Side-chain changes in a minibinder against a Comamonadaceae YPEB domain protein

A site that mixes exposed aromatic and aliphatic side chains with charged residues and open backbone groups poses a double problem: a binder must cover the nonpolar surface while giving the polar groups partners in place of water. The peptidase propeptide and YPEB domain-containing protein from Comamonadaceae presented such a site to an 87-residue minibinder. All structures were predicted, and each binding outcome was computed from the modelled interface, not measured.

Target sequence: MQKSRIFFGLASAGTLLALATAWMHSALDVTATQADKVMEPTEQETSKSLCGQFHLDLEQFNRKLRGSTSIPIKRWSEYPWLPCYYAARVDGIEYRLRLGGLVEIRGTDDHVREYRHWQD

Starting binder: MLKEVYEILKKEFATPEAKEVIGKADLFLDERNVKLSDDGKSIIVHVIALELPEEVQEKIAEIIKNVLKKNGYGDIKIEVRFFTQNQ

This is the structural model for those sequences.
Amino acid sequence: MQKSRIFFGLASAGTLLALATAWMHSALDVTATQADKVMEPTEQETSKSLCGQFHLDLEQFNRKLRGSTSIPIKRWSEYPWLPCYYAARVDGIEYRLRLGGLVEIRGTDDHVREYRHWQD
Amino acid sequence: MLKEVYEILKKEFATPEAKEVIGKADLFLDERNVKLSDDGKSIIVHVIALELPEEVQEKIAEIIKNVLKKNGYGDIKIEVRFFTQNQ
Repeated sequence: MQKSRIFFGLASAGTLLALATAWMHSALDVTATQADKVMEPTEQETSKSLCGQFHLDLEQFNRKLRGSTSIPIKRWSEYPWLPCYYAARVDGIEYRLRLGGLVEIRGTDDHVREYRHWQD
Repeated sequence: MLKEVYEILKKEFATPEAKEVIGKADLFLDERNVKLSDDGKSIIVHVIALELPEEVQEKIAEIIKNVLKKNGYGDIKIEVRFFTQNQ
């Protein structure tokens, strides 16, 4: 009986700490109420076609945004750039899911504050 | 350096010789897809196309490495990466 109370206390404390740590390292706690597709100017047919096939509804946008993983800013070079993304603004912060796997988190000054990686 | 690399590649892929290798495939070329690696020791070139058979990808990678070597970039590692809808 004394063992059981100790196990409950230790398990509960360890679980809460682990969840809080995981939340701070991997989870993005943001829900957009609207996400709009942005097509940057391009004259090249391949980018027009790839971007034209890129579709996210709001539920998909939020799922992929929340499921994204933080990456060091300097690792943006690992991902291709294509001229289209879905964007949402929440509390003055812009979240862009760019085709190719980059998430761009931009503050009110339009500078990228964080990159994340999202998977299709 | 990265803009110069992009301009070299843009010029190379406009040649009839390169177009013969690419065939009907159309490449998306943009200077934002010529990048320096995280450690600064490599140039990463992202080649983007709708469809690009693996055999053609290998030939494109060879073209990129050869033209950059000829134009003074033989002393830096060149990484060629492909983004396609299928394959």

The site comprised a target helix bearing T46, S47 and L50, a second spanning K74 to E78, and a loop from Y79 to P83. Each variant was built on and compared with the reference, the best binder so far.

The change D30H/F83W was predicted to boost binding and became the reference. On the binder's third strand, phenylalanine had touched target P80, L82 and G100, and the larger indole also reached target L50 and L99. Binder residue 30 stayed against target W81, while binder R81 lost its salt bridge to target E78. Wider nonpolar coverage plausibly helped, although neither change was tested alone.

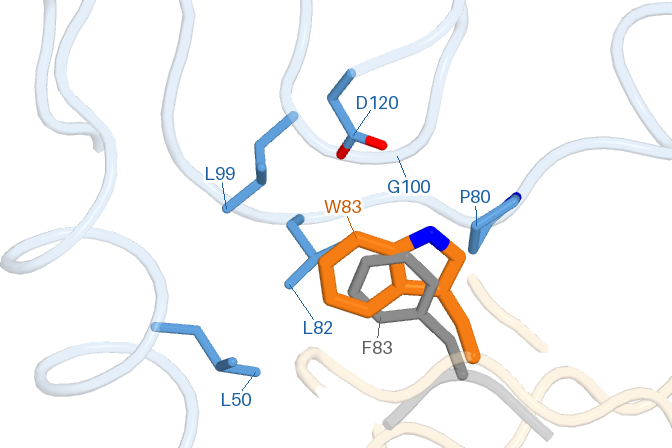
F83W near target L50, P80, L82, L99 and G100, with the old side chain gray, the new one orange and target residues blue. Here and below, any dashes link polar atoms that lie close in one sampled model; the text counts only contacts that most of the models share.

N33R/K35Y was strongly disfavored by the calculation. Binder N33 and K35 had hydrogen-bonded to the target backbone at W81 and Y79, respectively. The variant could not be placed reliably, so the effect of each bulkier replacement remained unknown.

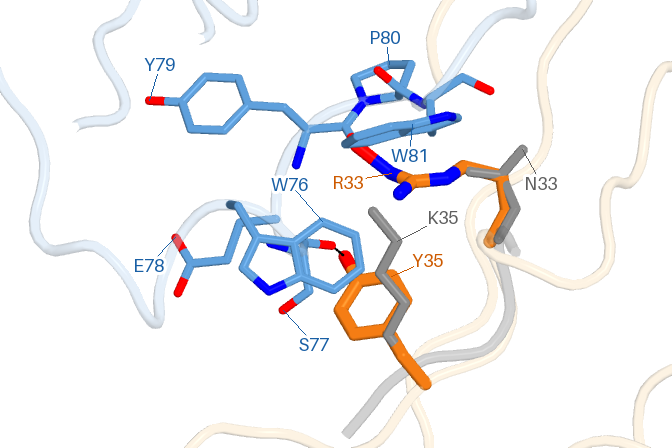
N33R and K35Y beside the target segment from W76 to W81.

With L27Q/L50G, the modelled interaction got much weaker. Binder residue 27 was peripheral in both forms, but binder L50 had rested on target S49 and L50, and glycine only grazed the helix. Binder D26 and F28 also lost contacts, suggesting that this edge of the interface had loosened.

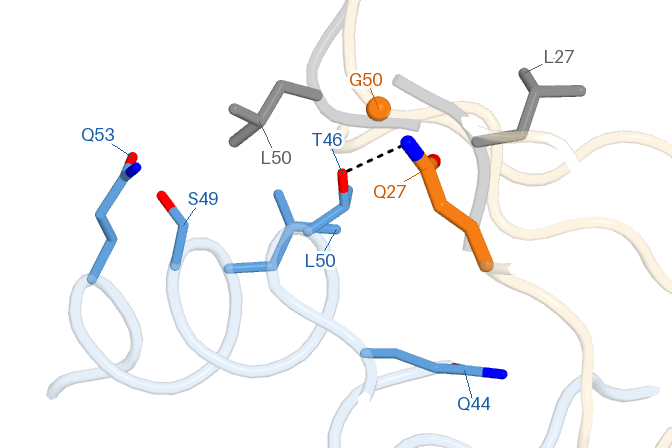
L27Q and L50G with target Q44, T46, S49 and L50.

W83L/Q85K was expected to reduce affinity greatly. Leucine retained only target P80 from the patch that the indole had covered. Binder K85 kept the glutamine's hydrogen bond to target Q53 but not its contact with target L50. Both changes thus gave up nonpolar packing, a likely source of the loss.

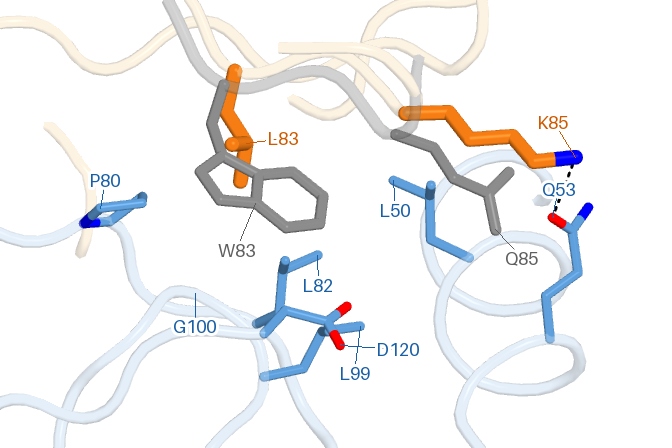
W83L and Q85K with target L50, Q53, P80, L82 and L99.

Predicted binding was also sharply reduced by I44L/W83Q. Binder residue 44 only brushed the target near S77 as either isomer, whereas glutamine at 83 held target P80 alone. A flexible amide probably made a poor substitute for a broad ring on this hydrophobic patch.

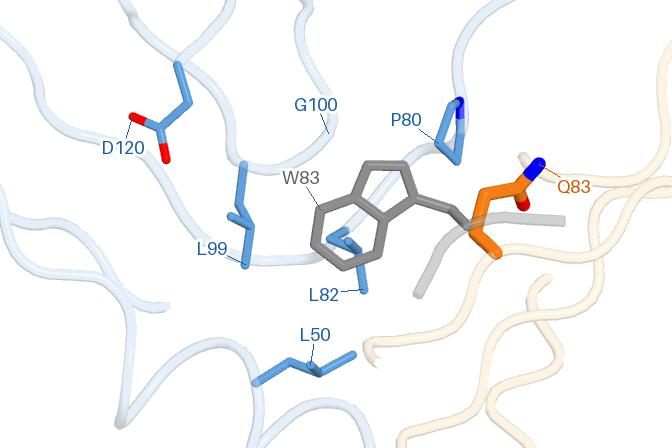
W83Q facing target L50, P80, L82, L99 and G100.

The calculation heavily disfavored R32V/D38S. Valine, like arginine, lay against target W81, and serine kept the contact with target K74 while adding R75 and a hydrogen bond to E78. Binder N33 no longer packed against target W81, but the contacts otherwise offered little explanation for so large a loss.

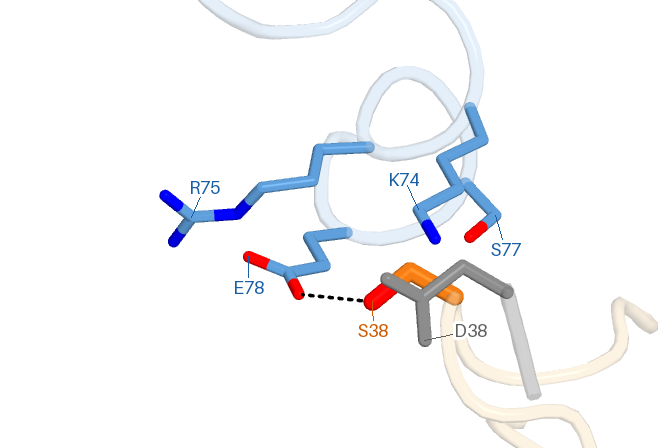
D38S beside target K74, R75, S77 and E78.

The single change L27Y was predicted to diminish binding. Neither side chain made more than glancing contact, yet binder D26 lost its backbone hydrogen bond to target T46, and binder L50 left target S49. The larger ring may have acted indirectly by shifting its loop.

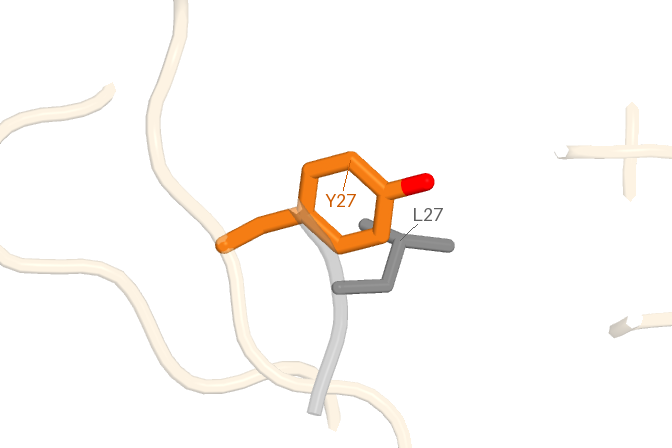
L27Y in the binder, with no target residue near enough to be drawn.

The modelled interaction got weaker with K35H/R81L. Histidine preserved packing against target W76 and S77 but lacked lysine's hydrogen bond to the Y79 backbone. Leucine gave up the arginine's marginal contact with target E78. Removing two positive charges near that glutamate may have mattered, but the changes could not be separated.

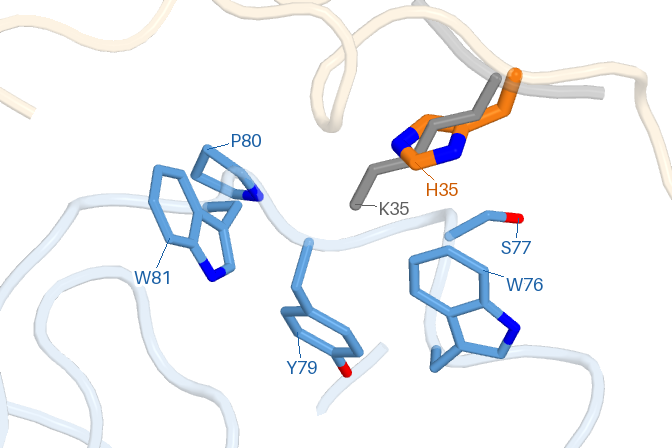
K35H with target W76, S77 and Y79.

I48V left predicted binding essentially unchanged and was not retained. On the binder's second strand, the shorter valine kept target L82 and released P80, suggesting that isoleucine's extra carbon contributed little.

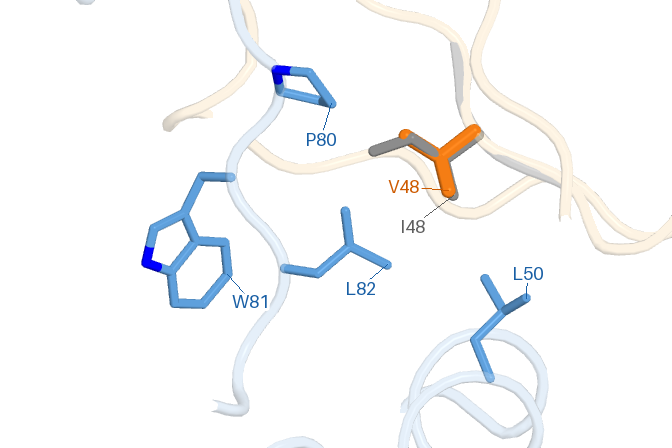
I48V near target L50, P80, W81 and L82.

D26Q/R81E was expected to reduce affinity substantially. Binder residue 26 kept its backbone hydrogen bond to target T46, but E81 made no stable contact, and binder H46 lost its bond to the target S77 backbone. Repulsion between the new glutamate and target E78 was one possible cause.

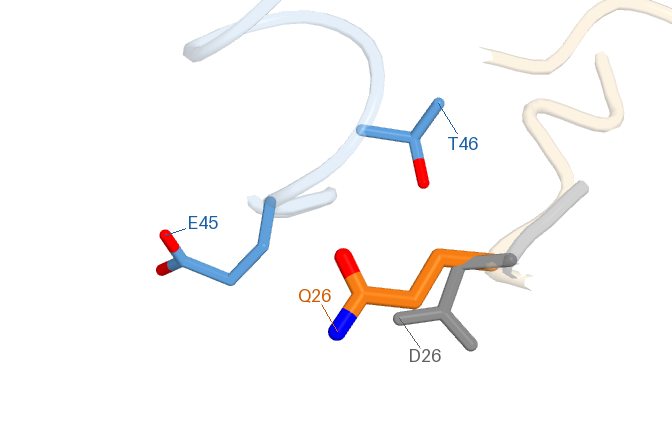
D26Q beside target E45 and T46.

For L29V/D38N, predicted binding was about the same, and the reference stood. Binder residue 29 bonded to target Q44 through its backbone, which valine could do equally well. Asparagine at 38 lay against target K74 as aspartate had, so the negative charge appeared dispensable.

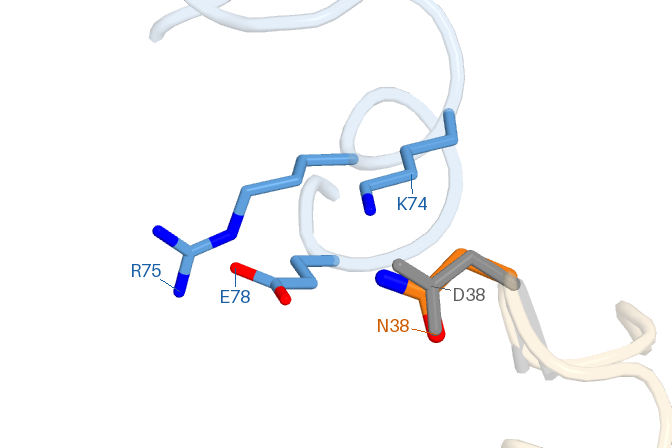
D38N with target K74, R75 and E78.

W83N was predicted to diminish binding severely. The small amide touched target P80 but lost L50, L82, L99 and G100, and new hydrogen bonds elsewhere did not compensate. This single change isolated binder position 83 and supported the inference that the patch favored a large nonpolar surface.

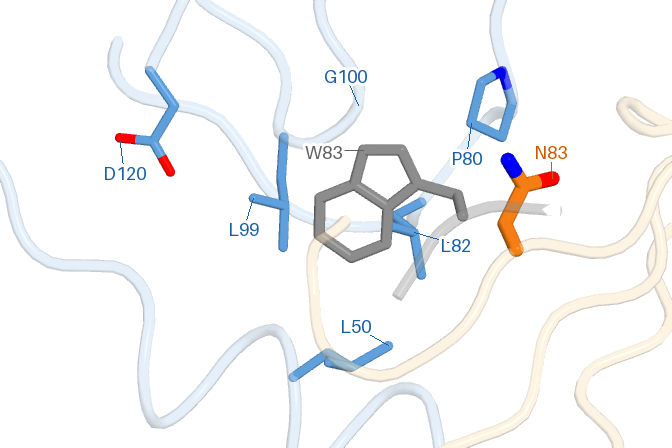
W83N opposite target L50, P80, L82, L99 and G100.

D38S/I48V was favored by the calculation, and both changes were carried forward. Serine contacted target R75 as well as K74, while valine again kept target L82 and released P80. Because I48V alone had been neutral, the gain probably came from serine or from the pairing. This also made R32V the likelier cause of the loss with R32V/D38S.

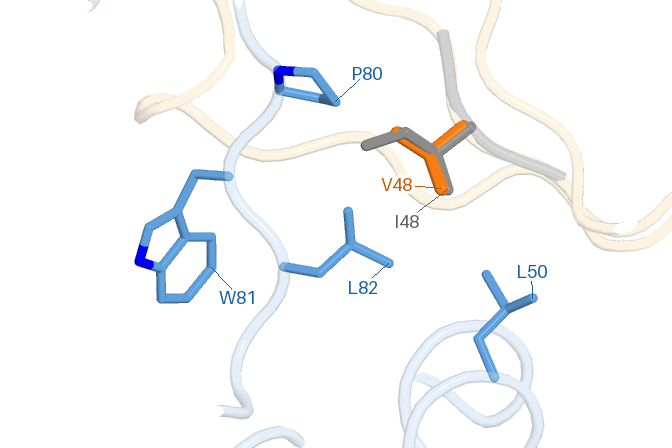
I48V alongside target L50, P80, W81 and L82.

With N33L, the modelled interaction became far weaker. Asparagine had both packed against target W81 and hydrogen-bonded to its backbone. Leucine, similar in size but unable to form that bond, touched target P80 instead, and binder F28 and H30 also lost target W81. The amide therefore seemed to position the binder loop around this tryptophan.

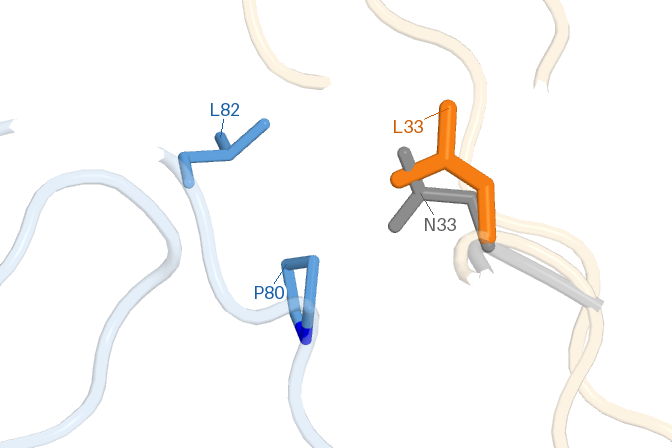
N33L near target P80 and L82, with the old binder laid onto the new pose.

Predicted binding was effectively unchanged by K35A, which was not kept. Alanine still met target W76 and S77 but lost the hydrogen bond to the Y79 backbone. Either that bond mattered little, or it was offset as binder R32 reached target W76 and binder R81 formed a salt bridge with target E78.

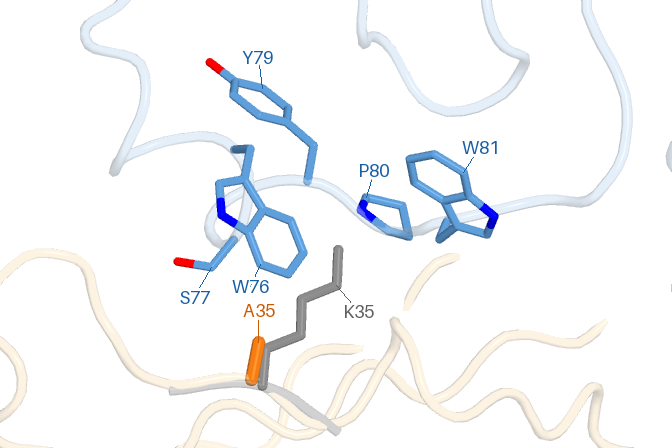
K35A beside target W76, S77 and Y79.

F28T/H46N was strongly disfavored by the calculation. Binder F28 had spanned target Q44, T46, S47, W81 and P83, while binder H46 had bonded to the target S77 backbone and lain along E78 to P80. No dependable binding geometry emerged once both rings gave way to smaller polar groups, and neither change could be singled out.

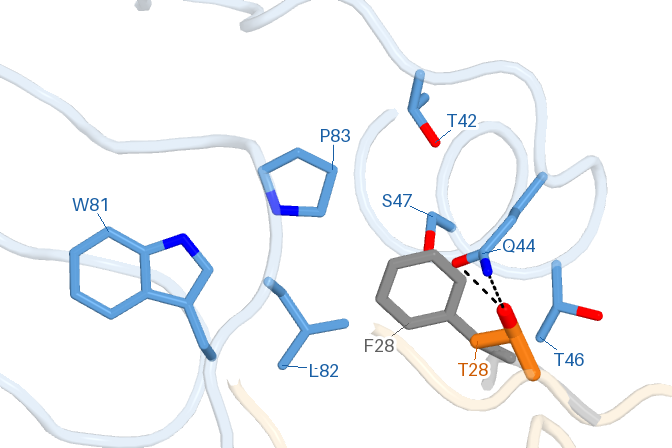
F28T among target Q44, T46, S47, W81 and P83.

Q85P was expected to enhance affinity and entered the reference. Glutamine had touched only target L50, whereas proline also met Q53 and F54. Binder F28 gained target L50 and L82, and binder H46 added a hydrogen bond to the target Y79 backbone. The compact nonpolar ring may have seated the binder better, outweighing the backbone bonds lost from binder D26 and L29 to target T46 and Q44.

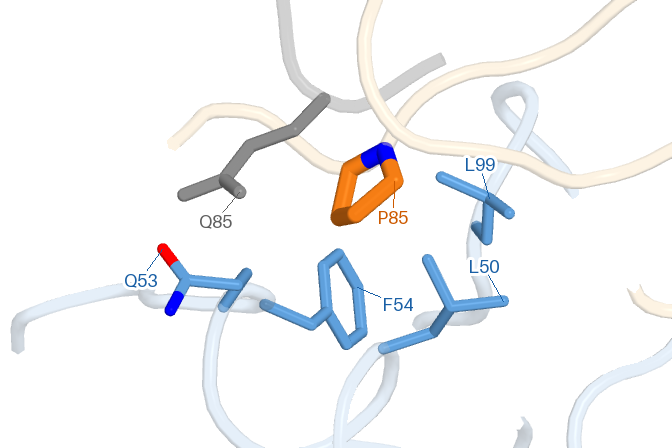
Q85P near target L50, Q53, F54 and L99, with the old binder laid onto the new pose.

N33A/S38D greatly reduced predicted binding. It removed the amide that bonded to the target W81 backbone and restored aspartate beside target K74 and R75. The variant had no reliable placement to inspect, although the loss agreed with earlier results at both positions.

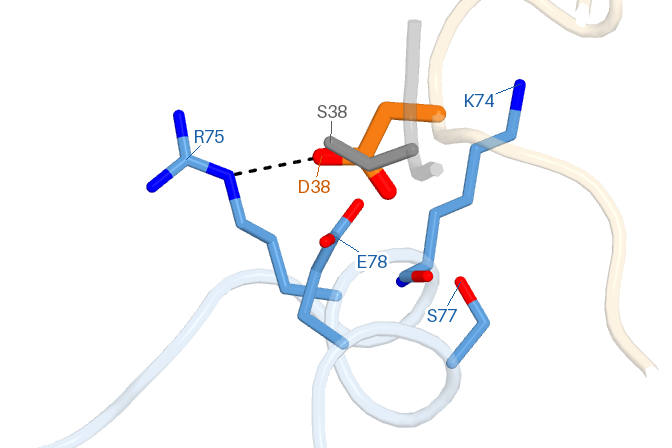
S38D with target K74, R75, S77 and E78.

D26E left predicted binding about level and was not adopted. The longer acid exchanged packing against target T46 for a hydrogen bond to target S49, apparently an even trade.

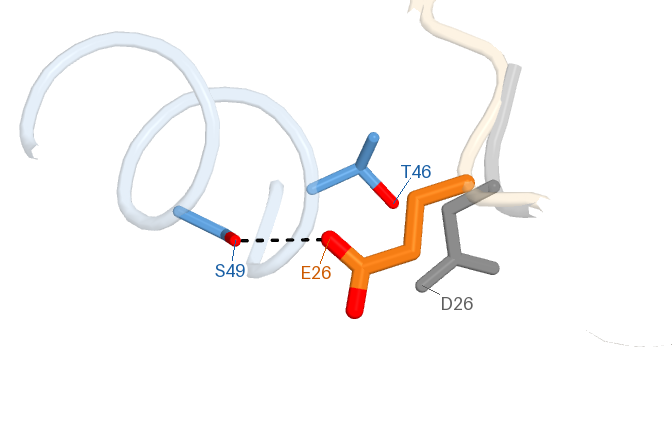
D26E beside target T46 and S49.

The best design carried D30H/D38S/I48V/F83W/Q85P. Its interface was modelled with confidence, and its predicted binding was much improved over the start.

Final binder: MLKEVYEILKKEFATPEAKEVIGKADLFLHERNVKLSSDGKSIIVHVVALELPEEVQEKIAEIIKNVLKKNGYGDIKIEVRFWTPNQ

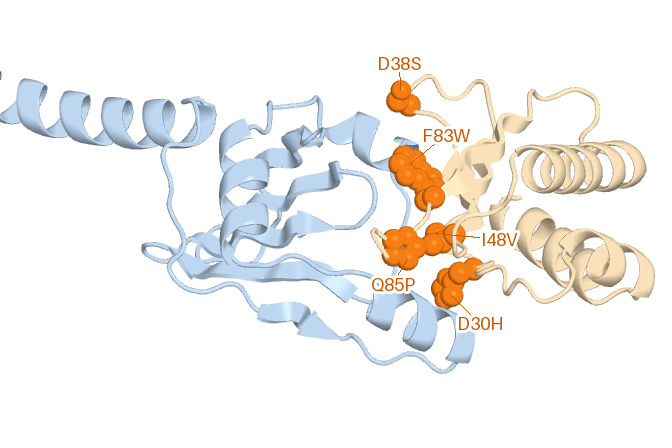
The final complex, with the target pale blue, the binder pale orange and side chains that differ from the start as orange spheres.

Overall, the predictions favored nonpolar coverage of target L50, F54, P80, L82, L99 and G100, supplied by tryptophan at binder position 83, proline at 85 and a branched aliphatic residue at 48. They also favored asparagine at binder position 33, bonded to the target W81 backbone, and serine at 38 when paired with V48. Binder F28, H46, R32 and L50 appeared worth keeping for their packing and, for H46, its hydrogen bonds, although each was replaced only alongside another change.

The calculation tolerated glutamate at binder position 26, valine at 29 and alanine at 35. It argued against smaller aliphatic or amide side chains at 83, loss of the amide at 33 and tyrosine at 27, and, less certainly, against replacing binder R81 near target E78.